# Designing a minibinder for a Tissierellia metallopeptidase family protein

The target is a metallopeptidase family protein from Tissierellia.

Target sequence: MRNFPDIDRVQEMLDEIAMGLPKEFFDGLNNGIVLIEEEKFHPETMMNLSKLNIMGEYVREITGNSIRIYYGSFKRLYEGSPEAYIKLRLEDTLLHEFRHHLEHRAGVNDLILEDKRNMERYRERWER

Starting binder: MKAKKLVKKIRESLNELAQLADSIEGGDWEIKDQNFPIEDLDFFPDGSKIPILILSLFIEVNDNEDDEEKLEEIAKKVEKYKKKLKKYLKKQ

Computed backbone of the complex, before any changes:
């Protein structure tokens, strides 16, 4: 007996979660949240008898930044769970990946501010 | 039931906090007054890290979804930050 929402239903849950988050969280997340049908495992699992699932990841690429959510991993781990519980776990995963995004954004902003200060020091020297 | 109601109220309050923080960012990510982070925070000297604080509070709510006592503590913390941010915005 299979008792897990299909991928379209999980996409709806993610959309609902995303609508409840502050809009500014999404600044710089130009490839958005991507729901991937496959499961993913930790490639370097220390436990040979069982593999740990990857539930989500924050991905930085030349083409843009995205958060990936692995439908297959959720299905494997939460099959038989109520939808409310599944949605809460999706939100937990999404928020942890958003943390990576916001930390990356803050680091980029620090570099921009430092560069702006360096430009101002250079101008002041020139204009003496 | 009470916990569920608290979770909803805290999430709404967190979105309000985010809107207040966006008022700082309405111009630039420049830092004009670095007193916002107070003794309750390990701190971000600039406004660009306020979203990380807000995200951490969302995570804390989810981690304590059934714990009314903890949720009430989180709600109080969110209101404290809203007051501090409003005070900072007045000094602008």
């Amino acid at each position: 007996m299979r008792n897990f929402p299909d991928i379209d239903r999980v996409q709806e849950m993610l959309d609902e979660i995303a609508m409840g988050l502050p809009k500014e969280f999404f600044d710089g997340l130009n490839n958005g949240i991507v729901l991937i049908e496959e499961e993913k495992f930790h490639p370097e699992t220390m436990m040979n008898l069982s593999k740990l699932n990857i539930m989500g990841e924050y991905v930085r690429e030349i083409t843009g930044n995205s958060i990936r959510i692995y439908y297959g991993s959720f299905k494997r781990l939460y099959e038989g769970s109520p939808e409310a519980y599944i949605k809460l776990r999706l939100e937990d995963t999404l928020l942890h990946e958003f943390r990576h995004h916001l930390e990356h954004r803050a680091g980029v902003n620090d570099l921009i501010l430092e560069d702006k200060r360096n430009m101002e020091r250079y101008r002041e020297r020139w204009e003496r | 039931m009470k916990a569920k109601k608290l979770v909803k109220k805290i999430r709404e309050s967190l979105n309000e906090l985010a809107q207040l923080a966006d008022s700082i960012e309405g111009g630039d990510w420049e830092i004009k007054d670095q007193n916002f982070p107070i003794e309750d925070l390990d701190f971000f000297p600039d406004g660009s890290k306020i979203p990380i604080l807000i995200l951490s509070l969302f995570i804390e709510v989810n981690d304590n979804e059934d714990d009314e006592e903890k949720l009430e503590e989180i709600a109080k913390k969110v209101e404290k930050y809203k007051k501090k941010l409003k005070k900072y915005l007045k000094k602008q």

All structures and effects on binding described here are computed predictions, not measurements.

## Round 1: Ala21Leu + Lys49Leu

What happens when the starting binder, the initial template, gains a leucine in each of its first two helices?

The pair is predicted to destabilize the complex severely, leaving no reliable binding pose. Ala21 has no stable target contact, whereas Lys49 rests against target Ala106 and forms a salt bridge with Asp110. Leucine cannot supply that charge, a plausible cost, although either swap could be responsible.

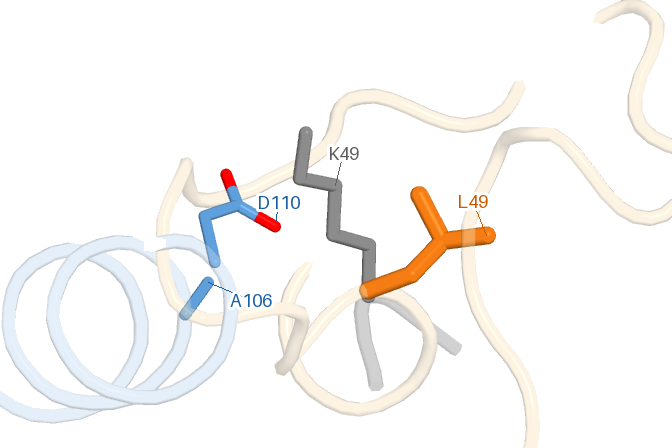
Lys49Leu overlaid on the earlier pose near target Ala106 and Asp110, with the old side chain gray, the new one orange and target residues blue. The close-ups each come from a single predicted structure, whose polar contacts are dashed; the text goes by what most predictions agree on, which may be fewer bonds.

## Round 2: Leu55Val

How does a shorter side chain fare at position 55 in helix 2?

A large destabilization is predicted, and the binder's placement becomes uncertain. Leu55 nestles among target Phe25, Leu95, Phe98, Arg99 and Leu102. Valine is also hydrophobic but has less reach, and this particular template may be unable to make up the lost packing.

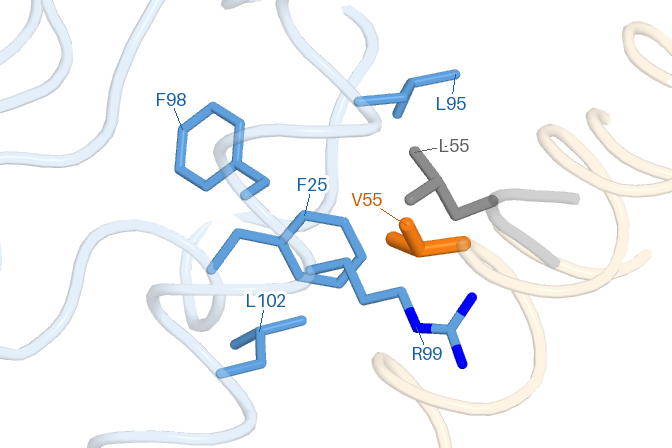
Leu55Val with target Phe25, Leu95, Phe98, Arg99 and Leu102.

## Round 3: Phe58Leu + Asn62Tyr

What if helix 2 gives up one aromatic ring and gains another a turn later?

Together the swaps are predicted to destabilize the complex greatly, with no dependable pose. Phe58 lies against target Leu21, Pro22, Phe25 and Leu95, and Asn62 against Leu88 and Glu91. Leucine might underfill the first site, or tyrosine might crowd the second.

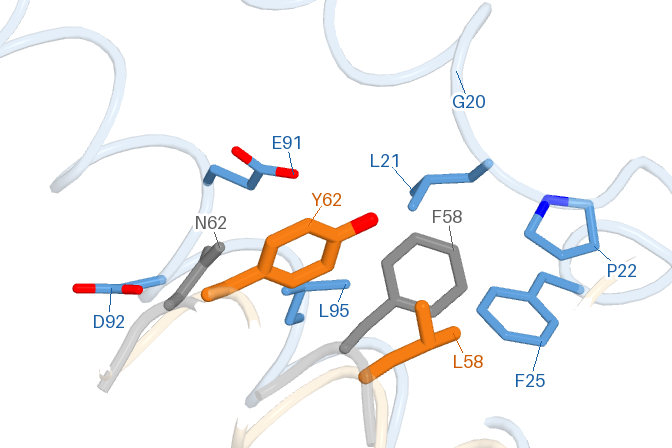
Phe58Leu + Asn62Tyr overlaid on the earlier pose, near target Leu21, Pro22, Phe25, Glu91 and Leu95.

## Round 4: Lys49Glu

Does reversing the charge at position 49 in helix 2 matter?

This swap alone is predicted to destabilize the complex sharply, and no convincing pose remains. Glutamate would replace the salt bridge to target Asp110 with repulsion. Both variants lacking Lys49 fare badly, which suggests that its positive charge matters.

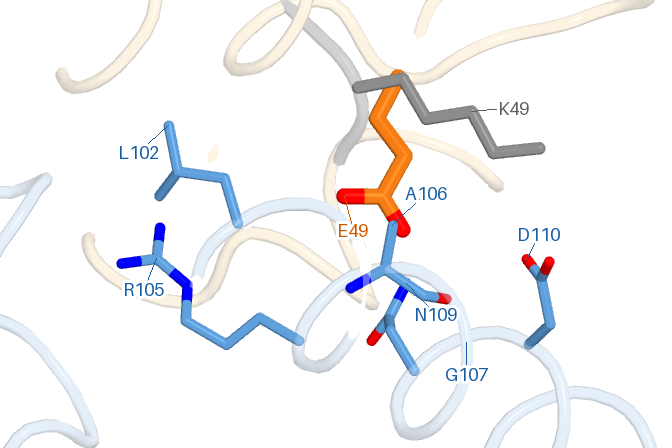
Lys49Glu overlaid on the earlier pose, near target Ala106, Asn109 and Asp110.

## Round 5: Asp22Glu

What does lengthening an acidic side chain in helix 1 do?

Predicted stability is essentially unchanged, so the template keeps Asp22. Both aspartate and glutamate sit near the negative charge of target Glu24, and any repulsion presumably persists.

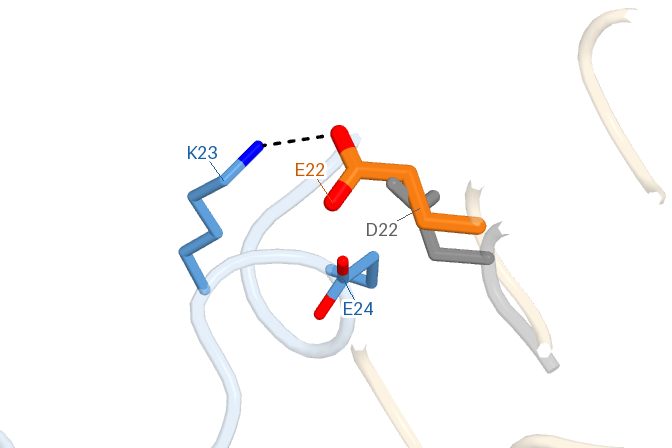
Asp22Glu beside target Lys23 and Glu24.

## Round 6: Asp46Lys + Leu55Tyr

How does the binder respond to a lysine in the loop before helix 2 and a tyrosine within that helix?

The combination is predicted to destabilize the complex heavily, leaving the binding pose unresolved. Asp46 has no lasting target contact in this template, while Leu55 occupies the largely hydrophobic patch around target Phe25, Leu95 and Leu102. Tyrosine's bulk and hydroxyl may fit poorly there, though the lysine could also contribute.

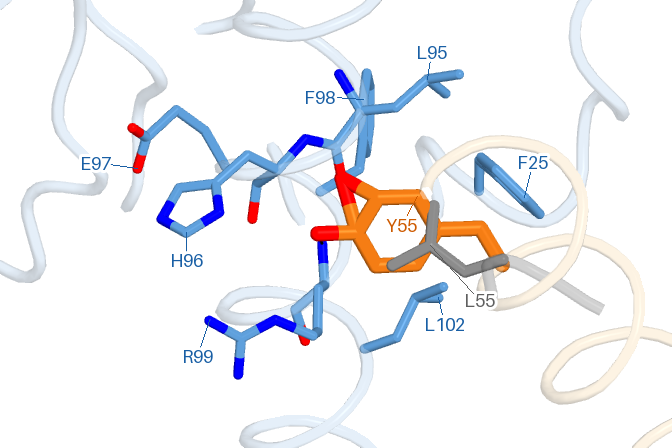
Leu55Tyr with target Phe25, Leu95, Phe98, Arg99 and Leu102.

## Round 7: Asn15Ala + Ala18Ile

What comes of making two positions in helix 1 more hydrophobic?

The predicted result is a strongly destabilized complex without a trustworthy pose. Asn15 hydrogen-bonds to the backbone of target Gly20, and both it and Ala18 touch Pro22. Alanine cannot make that side-chain bond, and isoleucine may be too bulky, but the two effects cannot be separated.

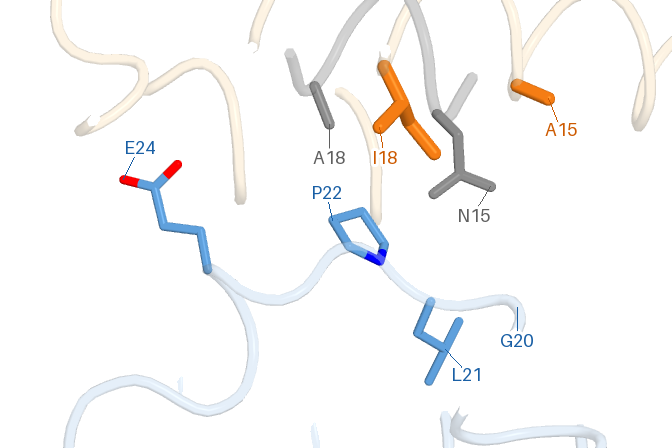
Asn15Ala + Ala18Ile near target Gly20, Leu21, Pro22 and Glu24.

## Round 8: Pro51Leu

What happens when leucine replaces a proline in helix 2?

This swap is predicted to stabilize the complex, and the variant becomes the template. Pro51 only grazes target Glu24, Phe25, Leu102 and Arg105, whereas Leu51 settles against Glu24, Phe25 and Leu102. The longer hydrophobic side chain probably fills spare space.

The pose also shifts, bringing binder Ser48 against target Ala106 and binder Asp22 near the similarly charged target Asp27.

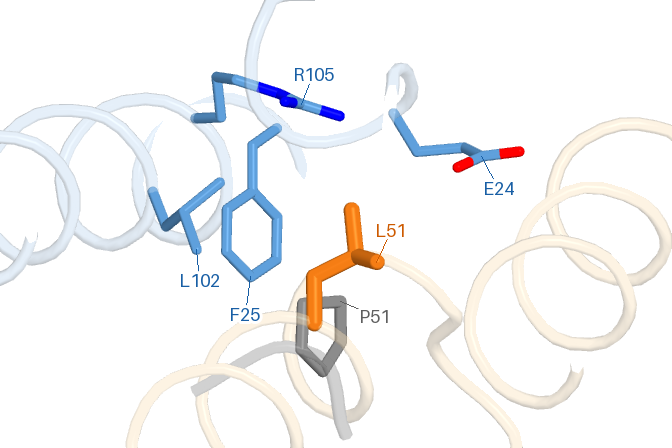
Pro51Leu with target Glu24, Phe25, Leu102 and Arg105.

## Round 9: Lys32Trp

Does a large aromatic side chain at loop position 32 make a difference?

The complex is predicted to be about as stable as before, and Lys32 stays. Neither lysine nor tryptophan makes steady contact with the target, so the added hydrophobic surface apparently has no partner.

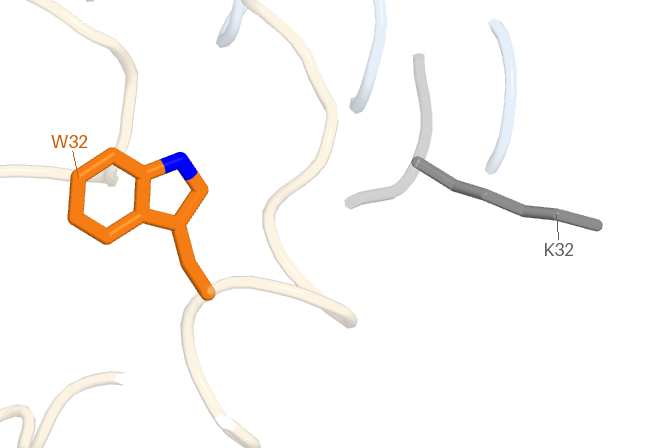
Lys32Trp, with the old binder overlaid on the new pose and no target residue close enough to draw.

## Round 10: Ala18Arg + Asn62Lys

What follows from adding a positive charge to each of helices 1 and 2?

A major destabilization is predicted, with no credible pose. Ala18 sits against target Pro22, while Asn62 now touches Leu88 and hydrogen-bonds to Glu91. Despite acidic target residues nearby, one or both long, charged replacements may be hard to accommodate.

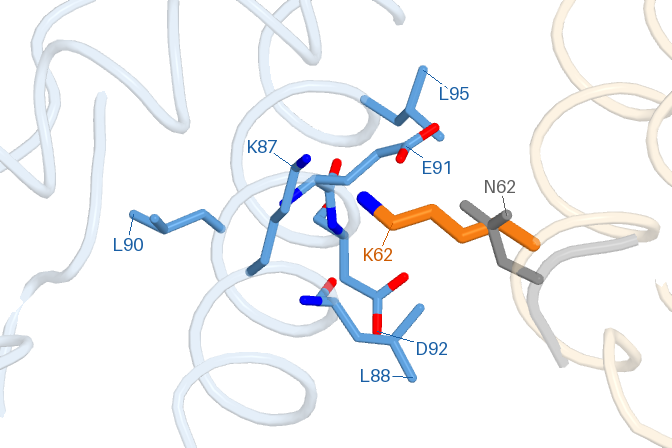
Asn62Lys overlaid on the earlier pose, near target Leu88, Glu91, Asp92 and Leu95.

## Round 11: Gln19Lys

What about a single positive charge at position 19 in helix 1?

The swap is predicted to leave stability much the same and is not kept. Like glutamine, lysine only brushes target Glu24, and the opposite charges form no salt bridge.

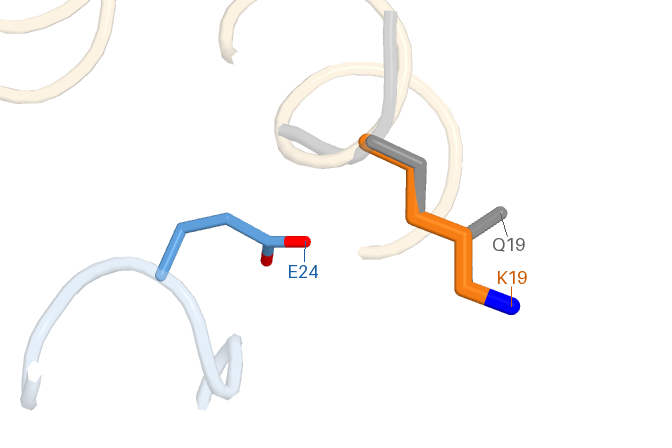
Gln19Lys beside target Glu24.

## Round 12: Glu25Asp

Does shortening the acidic side chain at loop position 25 change anything?

No appreciable change in stability is predicted, and the template retains Glu25. Its salt bridge with target Arg105 disappears with aspartate, which has no steady contact. That bridge therefore seems to contribute little.

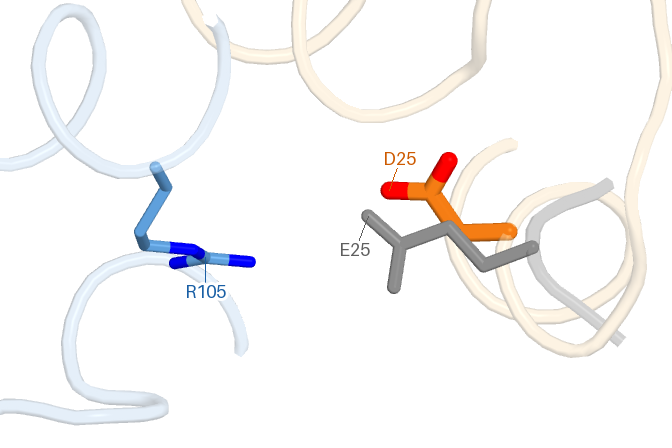
Glu25Asp beside target Arg105.

## Round 13: Leu55Phe

How does phenylalanine do at position 55?

It is predicted to destabilize the complex markedly. Phe55 touches the same target residues as leucine: Phe25, Leu95, Phe98, Arg99 and Leu102. Elsewhere, however, binder Asn15 loses its hydrogen bond to target Gly20, and binder Leu51 loses contact with target Leu102. The ring may wedge the partners apart, consistent with the poor showing of the tyrosine variant.

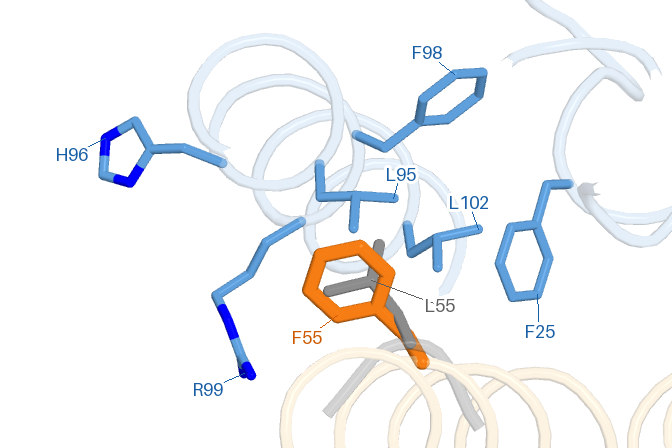
Leu55Phe with target Phe25, Leu95, Phe98, Arg99 and Leu102.

## Round 14: Glu65Pro

What does proline do in the loop after helix 2?

Predicted stability holds roughly level, and the swap is not adopted. Glu65 only skims target Leu88 and proline makes no lasting contact, so there seems little to lose.

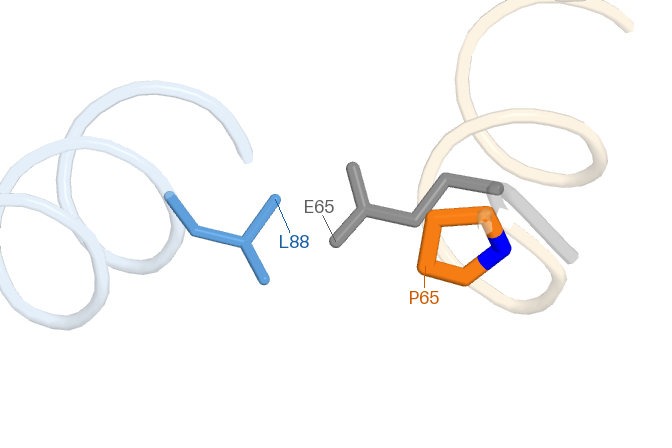
Glu65Pro beside target Leu88.

## Round 15: Asn35Asp

Does a negative charge at loop position 35 affect the complex?

The predicted effect is negligible, so Asn35 remains. Neither side chain engages the target steadily, which probably explains the indifference.

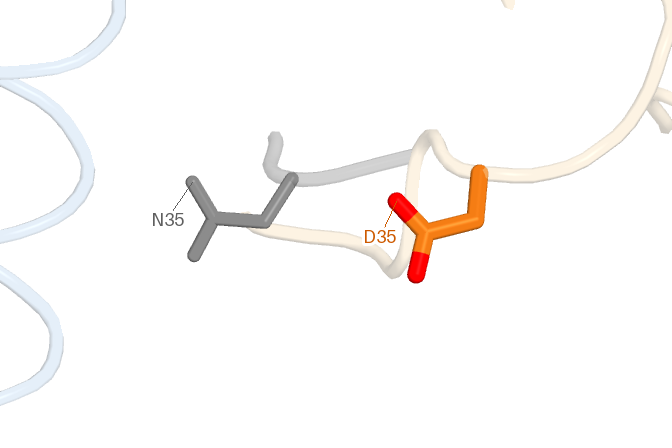
Asn35Asp, with the old binder overlaid on the new pose and no target residue close enough to draw.

## Round 16: Leu55Val + Asn62Val

What happens with two valines along helix 2?

The pair is predicted to stabilize the complex, and both swaps enter the template. Val55 keeps target Phe25, Leu95, Arg99 and Leu102 but no longer reaches Phe98. Val62 gives up asparagine's hydrogen bond to target Glu91 and lies against Leu88, Glu91 and Asp92. Binder Ile59 also gains contact with target His96, and binder Glu65 with target Leu88.

Compact side chains may let the helix seat more closely. Leu55Val alone is strongly unfavorable in round 2, but here it has both Leu51 and Val62 for company. Its effect appears to depend on context, and neither valine can be credited separately.

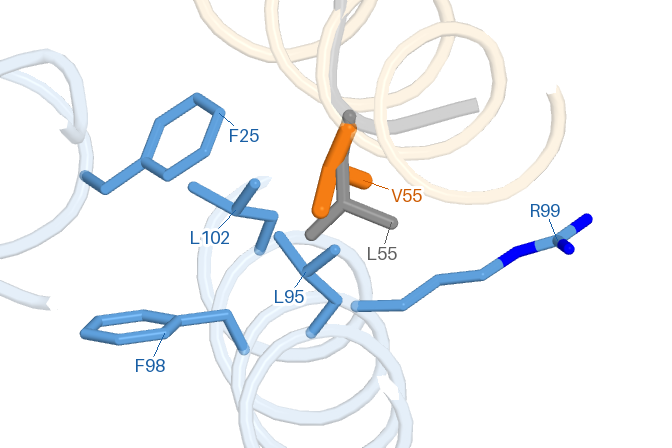
Leu55Val with target Phe25, Leu95, Phe98, Arg99 and Leu102.

## Round 17: Leu14Ala + Ala18Val

What if one side chain in helix 1 shrinks while another grows?

These swaps are predicted to destabilize the complex substantially, and no reliable pose emerges. Leu14 has only a glancing contact with target Pro22, while Ala18 rests against it. Valine may crowd that proline, or losing leucine may loosen the binder's own packing.

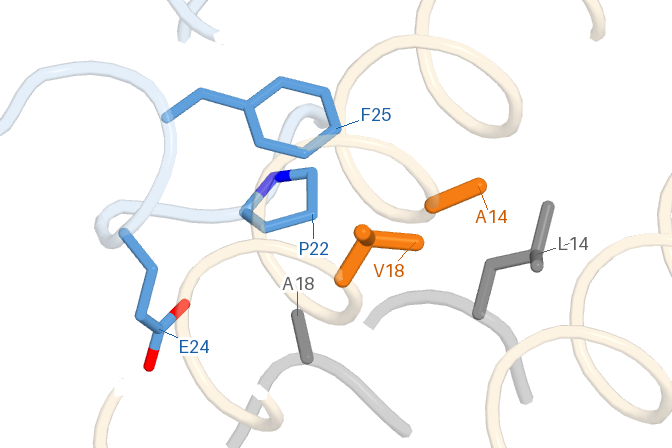
Leu14Ala + Ala18Val overlaid on the earlier pose, near target Pro22, Glu24 and Phe25.

## What this target wants from a binder

The best design carries Pro51Leu + Leu55Val + Asn62Val. It is predicted to form a far more stable complex than the starting binder, with a confidently modelled interface.

Final binder: MKAKKLVKKIRESLNELAQLADSIEGGDWEIKDQNFPIEDLDFFPDGSKILILIVSLFIEVVDNEDDEEKLEEIAKKVEKYKKKLKKYLKKQ

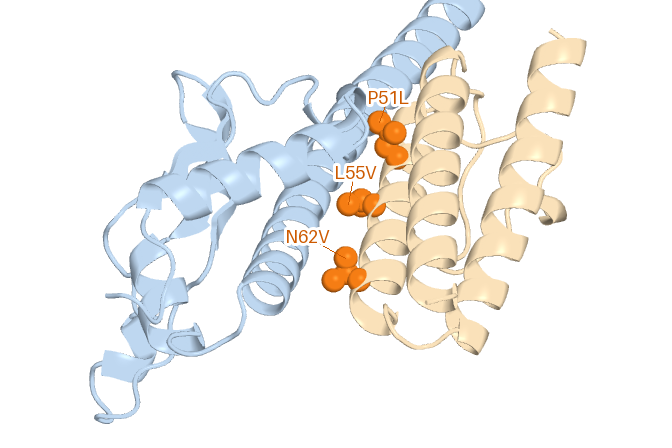
The final complex, with the target pale blue, the binder pale orange and side chains that differ from the start as orange spheres.

The predictions favor a hydrophobic face on binder helix 2. Leu51, Ile52, Ile54, Val55, Phe58 and Ile59 cover the target surface around Phe25, Leu95 and Leu102, and Val62 extends it to Leu88. Fit appears to matter more than bulk: leucine is preferred to proline at 51, and valine at 55 is favored only alongside Leu51 and Val62.

Around that face, the predictions favor a positive side chain at binder position 49, opposite target Asp110. In helix 1, the best design retains Arg11 paired with target Glu91, Asn15 bonded to the Gly20 backbone, and a small Ala18 against Pro22. Every variant enlarging position 18 fares badly, though always with a second swap.

The predictions argue against an acid at binder position 49, aromatic rings at 55 and, less certainly, large side chains at 18 or 62. They show little to gain from the swaps tried at peripheral positions 19, 22, 25, 32, 35 and 65.